Minibinder design against a PemK/MazF family toxin

The starting design is a 94-residue minibinder that lays two helices against its target, a type II toxin-antitoxin system PemK/MazF family toxin from Actinomycetes.

Target sequence: MSEKQPRPWQVWWTDFDPQVGHEQAGLRPAVIVSTSFECALPNGLIIVVPCTTTDRELPYQPQLSSLNRTTFAMCDHVKSISQQRLRRPHRARLTPDEINKIKFVLRGIIDIN

Starting design: MFSDFEEKFQKIFREFIGLVREALRKGGLSPKIRKALRDFHRTFMKALDEFLKAKSKSSSSSSAAKKATKKILKKFLKEFDELKKMLKEFLKKN

The two are predicted to dock like this:
């Protein structure tokens, strides 16, 4: 059948190279924000929020504490990527409170009220 | 009930990130403004965290939980108004 499939709110080590402009680059944790249905589609795409260890003190980059080191979810960099960029699942899992923070922040950036 | 409070938190948040982005575009964040933004952000995120925890509990429909949430919101509206005044004055000069 299929190997490990990405699922919503999992964190995956993800390869963002090469990038253009001001996009984040490198191998980084990324939070899966696609629905289970979207994750399973055969189009090979997935919507993620990349993470950074750099604290820019921005309200749209909330802190995550569950990833074994201080990490910030760059919600303003939410993007669709190829699932081929997903390398391996992160061992840590986000708490419900962290998931709800990301949802709140994304709702403040994306006009989907 | 909680949907009304969540909408108010979202409205404040959208205004706040708009002010942060405008201030960053102007490039002139005085230490006073930077501190005010940091203090507001920390207080807002703490109160949002408390609201989200209250929302996730079934007992969150209690009168006490609603009253506590209203008190938190009133405090943030006052702090946000002061921040807006400070930033508007900064933006006028630039």

On binder helix 1, F9 and Q10 meet F104 of a target helix, while F16, I17, V20 and R21 cover P59 and Y60 of a target loop. Binder F13 spans both patches. Helix 2 runs alongside, from binder R38 at target E57 to binder K53 at target D97. All structures and binding effects here are computed estimates that experiments would have to confirm.

Each step makes two mutations in the parent, the best binder so far. Mutated residues always belong to the binder.

1. F13->L and R21->D alter the ring lying against target P59, F104, V105 and G108 and the arginine resting on target Y60. In this variant, the binder's predicted hold on the target is much weaker. No reliable bound arrangement emerges. Leucine may underfill the space between the two patches, and aspartate may be too short to reach the tyrosine.

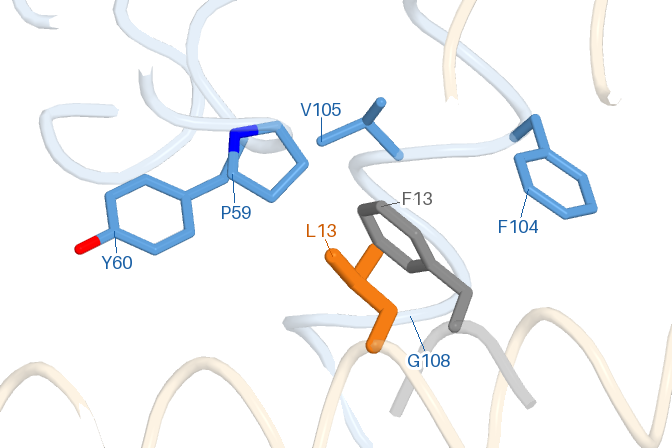
F13->L, with the old side chain in gray, the new one in orange, and target P59, Y60, F104, V105 and G108 in blue. The close-ups each come from a single predicted structure, whose polar contacts are dashed; a bond that most other predictions lack is treated as absent in the text.

2. I17->V trims a residue touching target P59 and Y60, and L52->F enlarges one touching target N100. Incorporating both is predicted to boost affinity, and the variant becomes the parent. V17 keeps both partners, while F52 reaches target F104 as well as N100. The added aromatic contact is a plausible cause, though the effects of the two mutations cannot be separated.

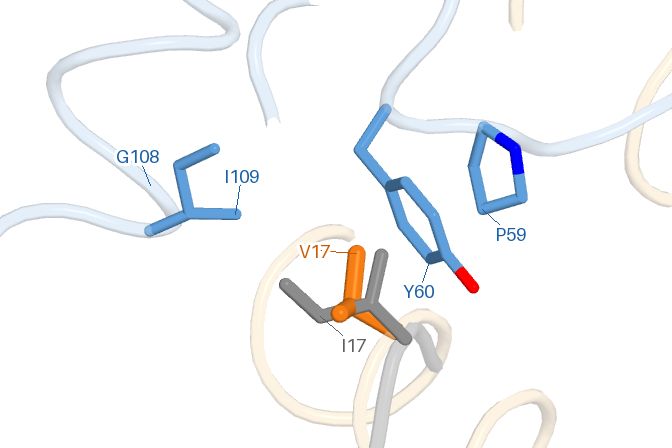
I17->V beside target P59, Y60, G108 and I109.

3. F9->L changes a contact with target F104, and D49->S replaces an aspartate that, in the parent, forms a salt bridge with target K101. If both are made, binding is likely to be better, and they are carried forward. L9 still meets target F104, and S49 hydrogen-bonds to target D97 and K101, although binder H41 leaves target E57 and L58. A neutral hydroxyl may suit this acid-base pair better than a carboxylate, which would repel the acid.

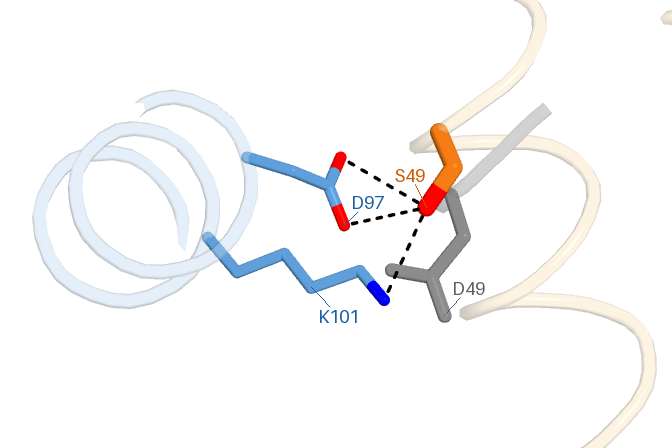
D49->S with target D97 and K101.

4. F13->Q puts an amide in place of the ring between target P59 and F104, and F52->V shortens the residue covering target N100, K101 and F104. The computed verdict is probably a large loss in affinity. The binder finds no dependable placement, perhaps because two broad nonpolar contacts are removed at once.

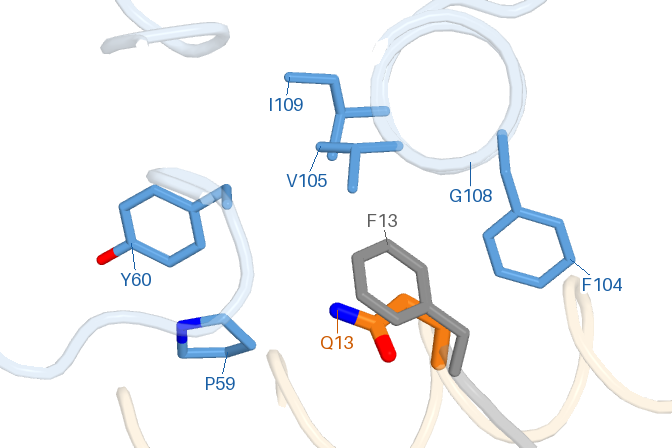
F13->Q, with the variant laid onto the parent's pose, near target P59, Y60, F104, V105, G108 and I109.

5. F13->Y adds a hydroxyl to that same bridging ring, and S49->F replaces the serine bonded to target D97 and K101. This variant's modelled grip is far weaker. Its position on the target is uncertain, so contacts offer no explanation. The tyrosine hydroxyl may lack room, or a bulky ring may sit badly beside two charged residues.

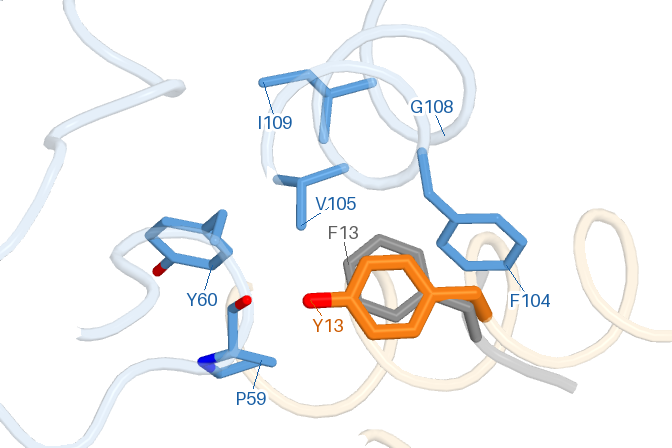
F13->Y among target P59, Y60, F104, V105, G108 and I109.

6. L9->E and L48->M replace two leucines that both lean on target F104. Incorporating them is expected to reduce affinity sharply. No convincing complex is predicted. Burying a carboxylate against a phenyl ring is generally costly, which makes E9 a suspect, but the more flexible methionine could contribute.

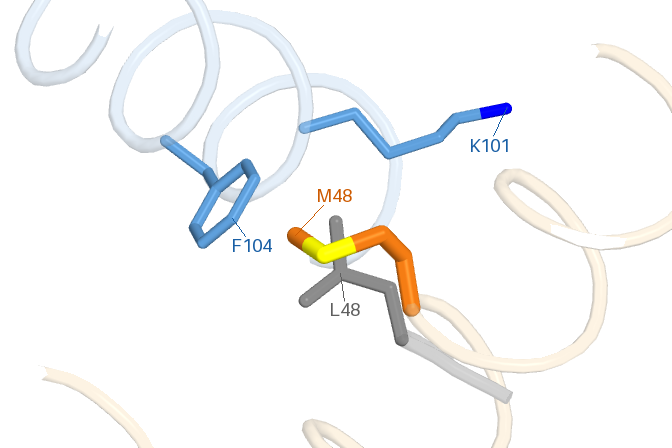
L48->M next to target K101 and F104.

7. R38->F replaces the salt-bridge partner of target E57, and F52->W enlarges the ring on target N100, K101 and F104. With these made, binding is likely to be much poorer. F38 makes no lasting contact. W52 keeps the same neighbours, but binder E6 loses its salt bridge to target R107 and binder S49 its bond to target K101. The missing polar links may account for the drop.

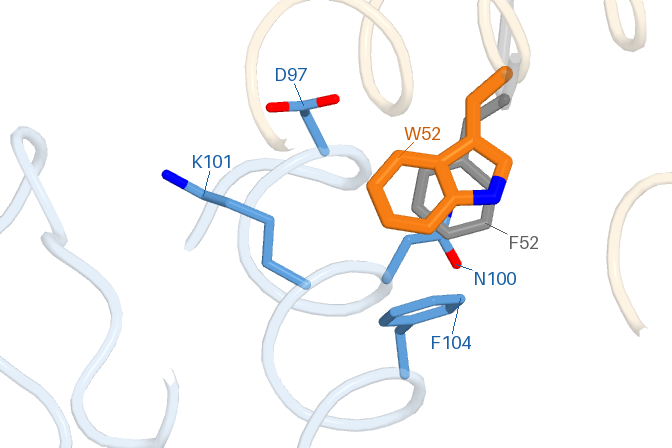
F52->W with target D97, N100, K101 and F104.

8. E6->D shortens an acid that touches target F104 and pairs with target R107, while V20->A trims a contact with target P59. The prediction is a probable steep loss in affinity. D6 keeps only the salt bridge, and A20 has no stable partner. Binder E7 also parts from target R107, and binder F52 from target F104. Both positions may need the reach of the longer side chain.

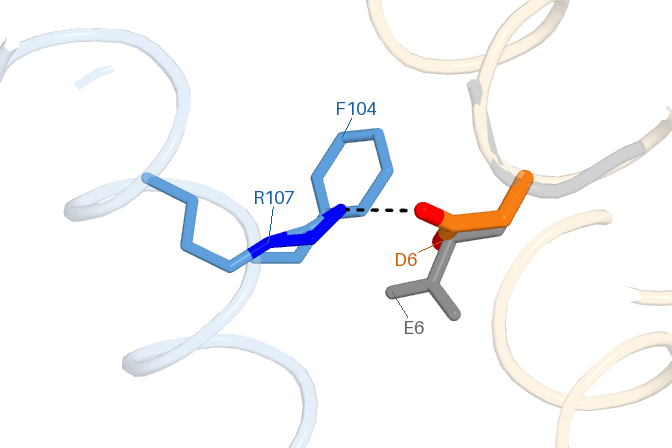
E6->D beside target F104 and R107.

9. H41->N changes a residue lying against target P59, and S58->Y changes a binder loop residue with no persistent target contact. In this variant the predicted hold is stronger, and it becomes the parent. N41 still touches target P59, binder Y58 stays off the interface, and binder Q10 loses a hydrogen bond to the backbone of target G108. These contacts do not explain the gain.

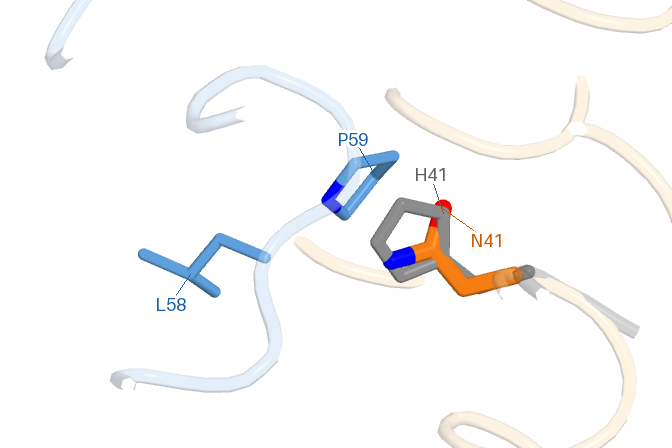
H41->N near target L58 and P59.

10. F13->V shrinks the residue joining the target's loop and helix, and V20->T makes a contact with target P59 more polar. Together they are predicted to reduce affinity greatly. V13 touches only target P59 and Y60, and T20 just grazes target L58. Binder R34 and N41 gain links to target E57, but helix 1 loses packing against target Y60, R107 and G108. Valine seems too small to span both patches.

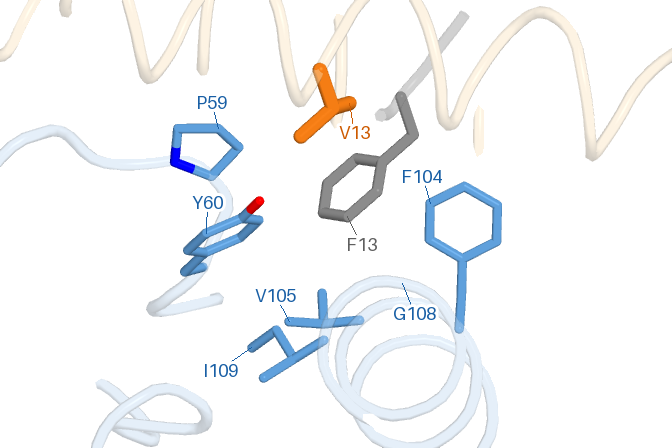
F13->V amid target P59, Y60, F104, V105, G108 and I109.

11. E7->K reverses a charge paired with target R107, and M45->Q replaces a methionine lying on target P59 and K101. If these are made, binding is likely to be far poorer. K7 has no steady partner, and Q45 only brushes target P59, P62 and K101. The target arginine probably repels lysine, and an amide may pack less well than methionine's nonpolar tip.

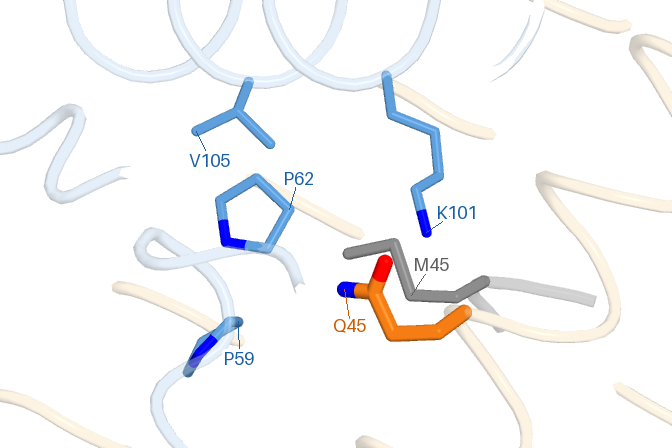
M45->Q with target P59, P62, K101 and V105.

12. E7->D shortens the same partner of target R107, and R21->M removes the charge from the residue on target Y60. The computed reading is probably a loss in affinity. D7 falls out of contact, while M21 stays on the tyrosine. Packing also lapses between binder R14 and target G108, and between binder F52 and target F104. Negative charge at position 7 may help only with enough length behind it.

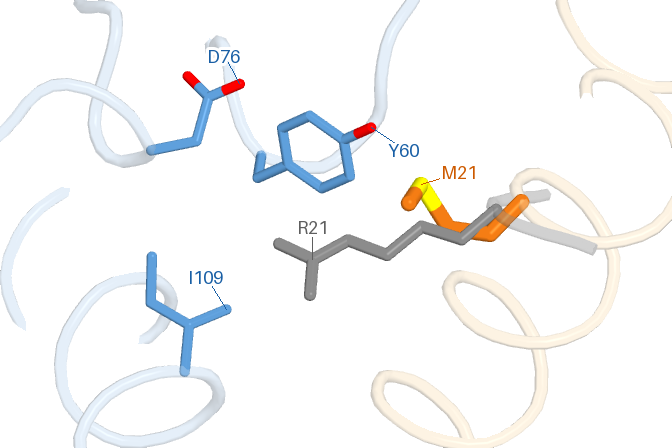
R21->M near target Y60, D76 and I109.

13. Q10->Y replaces a glutamine that touches target F104 and R107 and bonds to the former's backbone. M45->W enlarges the residue on target P59 and K101. The variant's hold is modelled as much weaker. Y10 adds target G108 but loses the hydrogen bond, and W45 trades target P59 for P62 and V105. Binder E6 and S49 lose their links to target R107 and K101 respectively, suggesting that the extra bulk unsettles the fit.

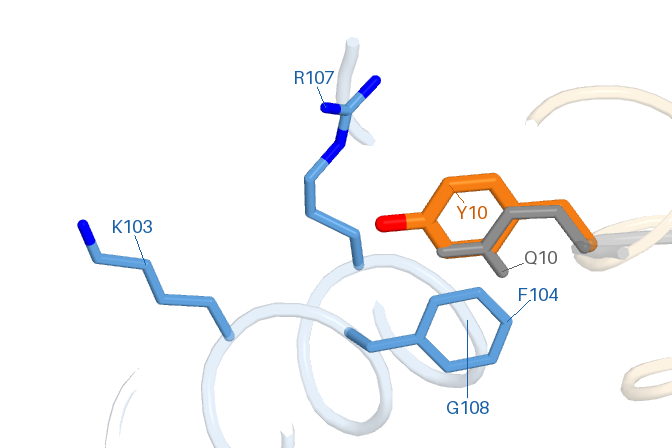
Q10->Y beside target K103, F104, R107 and G108.

14. R38->K swaps the base paired with target E57, and M45->Y puts a ring where methionine meets target P59 and K101. Incorporating the pair is expected to lower affinity. K38 hardly reaches target E57, which binder R34 and N41 now engage. Y45 bonds to the backbone of target P59 and touches target P62, K101 and V105, but binder F52 leaves target K101 and F104. The new contacts apparently do not repay those lost.

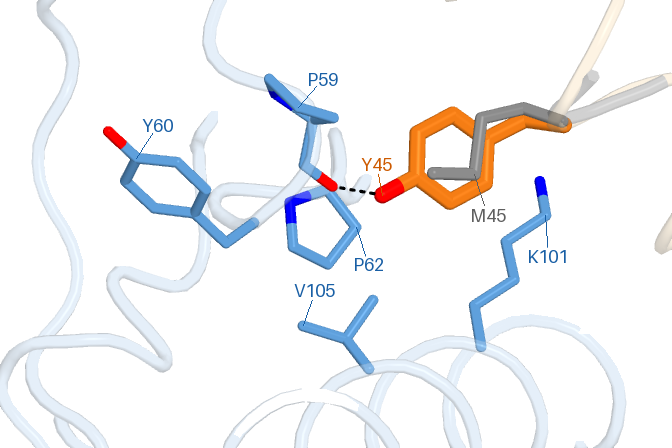
M45->Y among target P59, Y60, P62, K101 and V105.

15. F16->M removes a ring from target P59, and S49->N lengthens the residue bonded to target D97 and K101. With both in place, binding is likely to be much poorer. M16 only skims the proline, which binder V17 and N41 no longer pack against. N49 touches target D97 but makes neither hydrogen bond. Uncovering the proline and losing these bonds may outweigh new polar links to target E57 and G108.

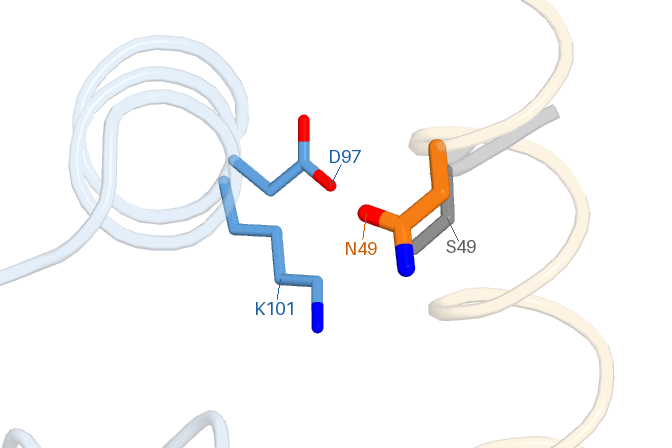
S49->N with target D97 and K101.

16. N41->S shortens a contact with target P59, and F52->L returns leucine to the site on target N100, K101 and F104. The estimate is probably a large fall in affinity. S41 makes only glancing contact with the target loop, and L52 retains just target N100. Binder S49 loses both hydrogen bonds, and binder V17 leaves target P59. Taken with step 2, this suggests that phenylalanine helps seat helix 2.

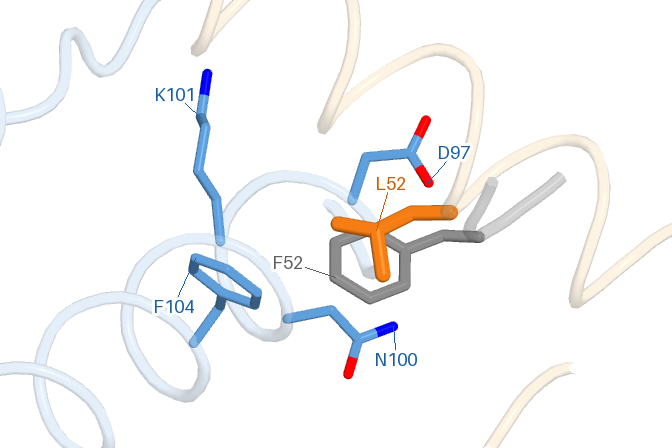
F52->L beside target D97, N100, K101 and F104.

17. L9->F restores the starting residue against target F104, and M45->G deletes the side chain on target P59 and K101. This variant's predicted hold is far weaker. F9 still meets target F104, but G45 offers only a backbone hydrogen bond to target K101. Binder N41 and F52 come away from target P59 and F104 respectively. Glycine probably leaves a gap and may loosen helix 2.

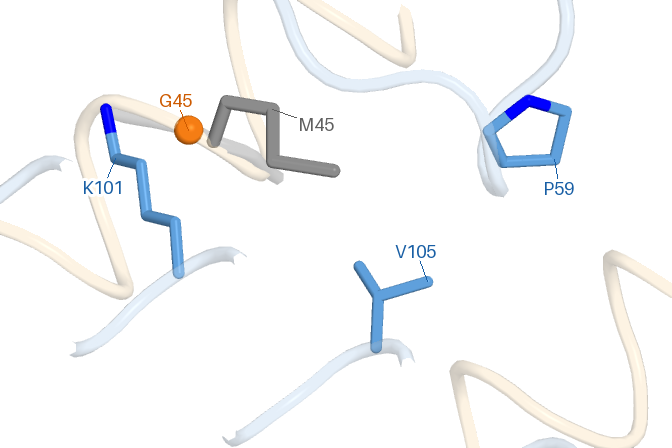
M45->G near target P59, K101 and V105.

18. R21->L changes the residue on target Y60, and S49->N again replaces the serine linking target D97 and K101. Incorporating them is predicted to cut affinity substantially. L21 keeps the tyrosine contact and binder L48 gains one with target K101, but N49 scarcely reaches either of the serine's partners. As in step 15, the amide seems unable to reproduce the hydroxyl's geometry, though losing the arginine may also matter.

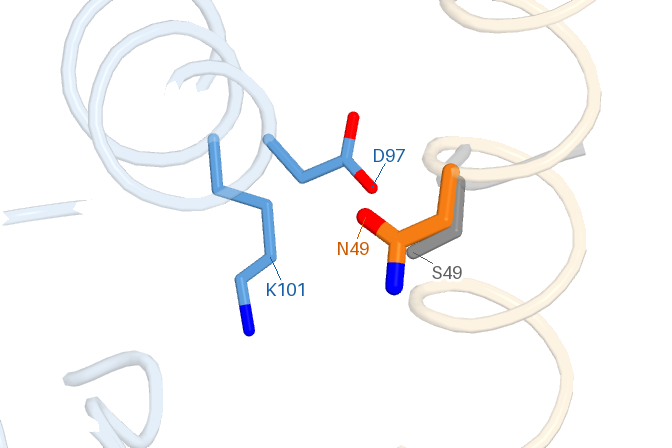
S49->N alongside target D97 and K101.

The best design overall comes from step 9 and carries F9->L, I17->V, H41->N, D49->S, L52->F and S58->Y. It is predicted to bind far better than the starting design, and its interface is modelled with confidence.

Final design: MFSDFEEKLQKIFREFVGLVREALRKGGLSPKIRKALRDFNRTFMKALSEFFKAKSKYSSSSSAAKKATKKILKKFLKEFDELKKMLKEFLKKN

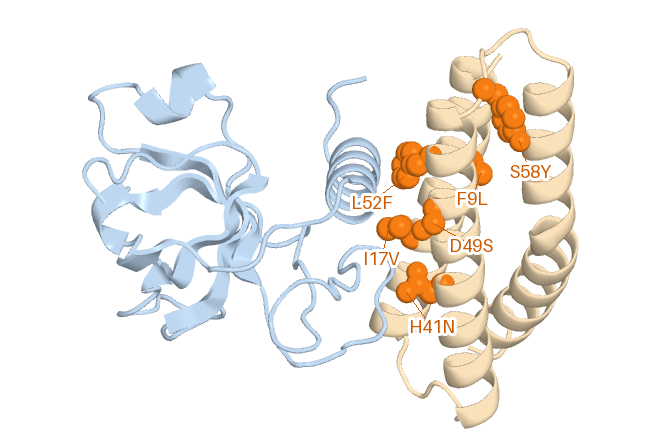
The whole final complex, with the target in pale blue, the binder in pale orange and the side chains that differ from the start as orange spheres.

The predictions favor a binder that covers target P59 and F104 together with closely fitted nonpolar side chains. Because every step pairs two mutations, preferences at single positions are inferences. The most consistent is phenylalanine at binder position 13, which touches both patches. Around target F104, the favored set is binder L9, F44, L48 and F52, with Q10 bonding to the target backbone. Over target P59 and Y60, it is binder F16, V17, V20, R21 and N41, with the flexible M45 reaching from target P59 to K101.

At the rim, the predictions favor polar residues of matching charge and length: glutamates at binder positions 6 and 7 for target R107, arginine at 38 for target E57, and a small serine at 49 for target D97 and K101. They argue against smaller or more polar residues at binder positions 13 and 20, a charge at 9, bulkier residues at 49, and shortened or removed salt bridges. They also give no support to adding size for its own sake, since variants with tyrosine at 10, an aromatic ring at 45 or tryptophan at 52 all lose contacts elsewhere and are predicted to bind less well.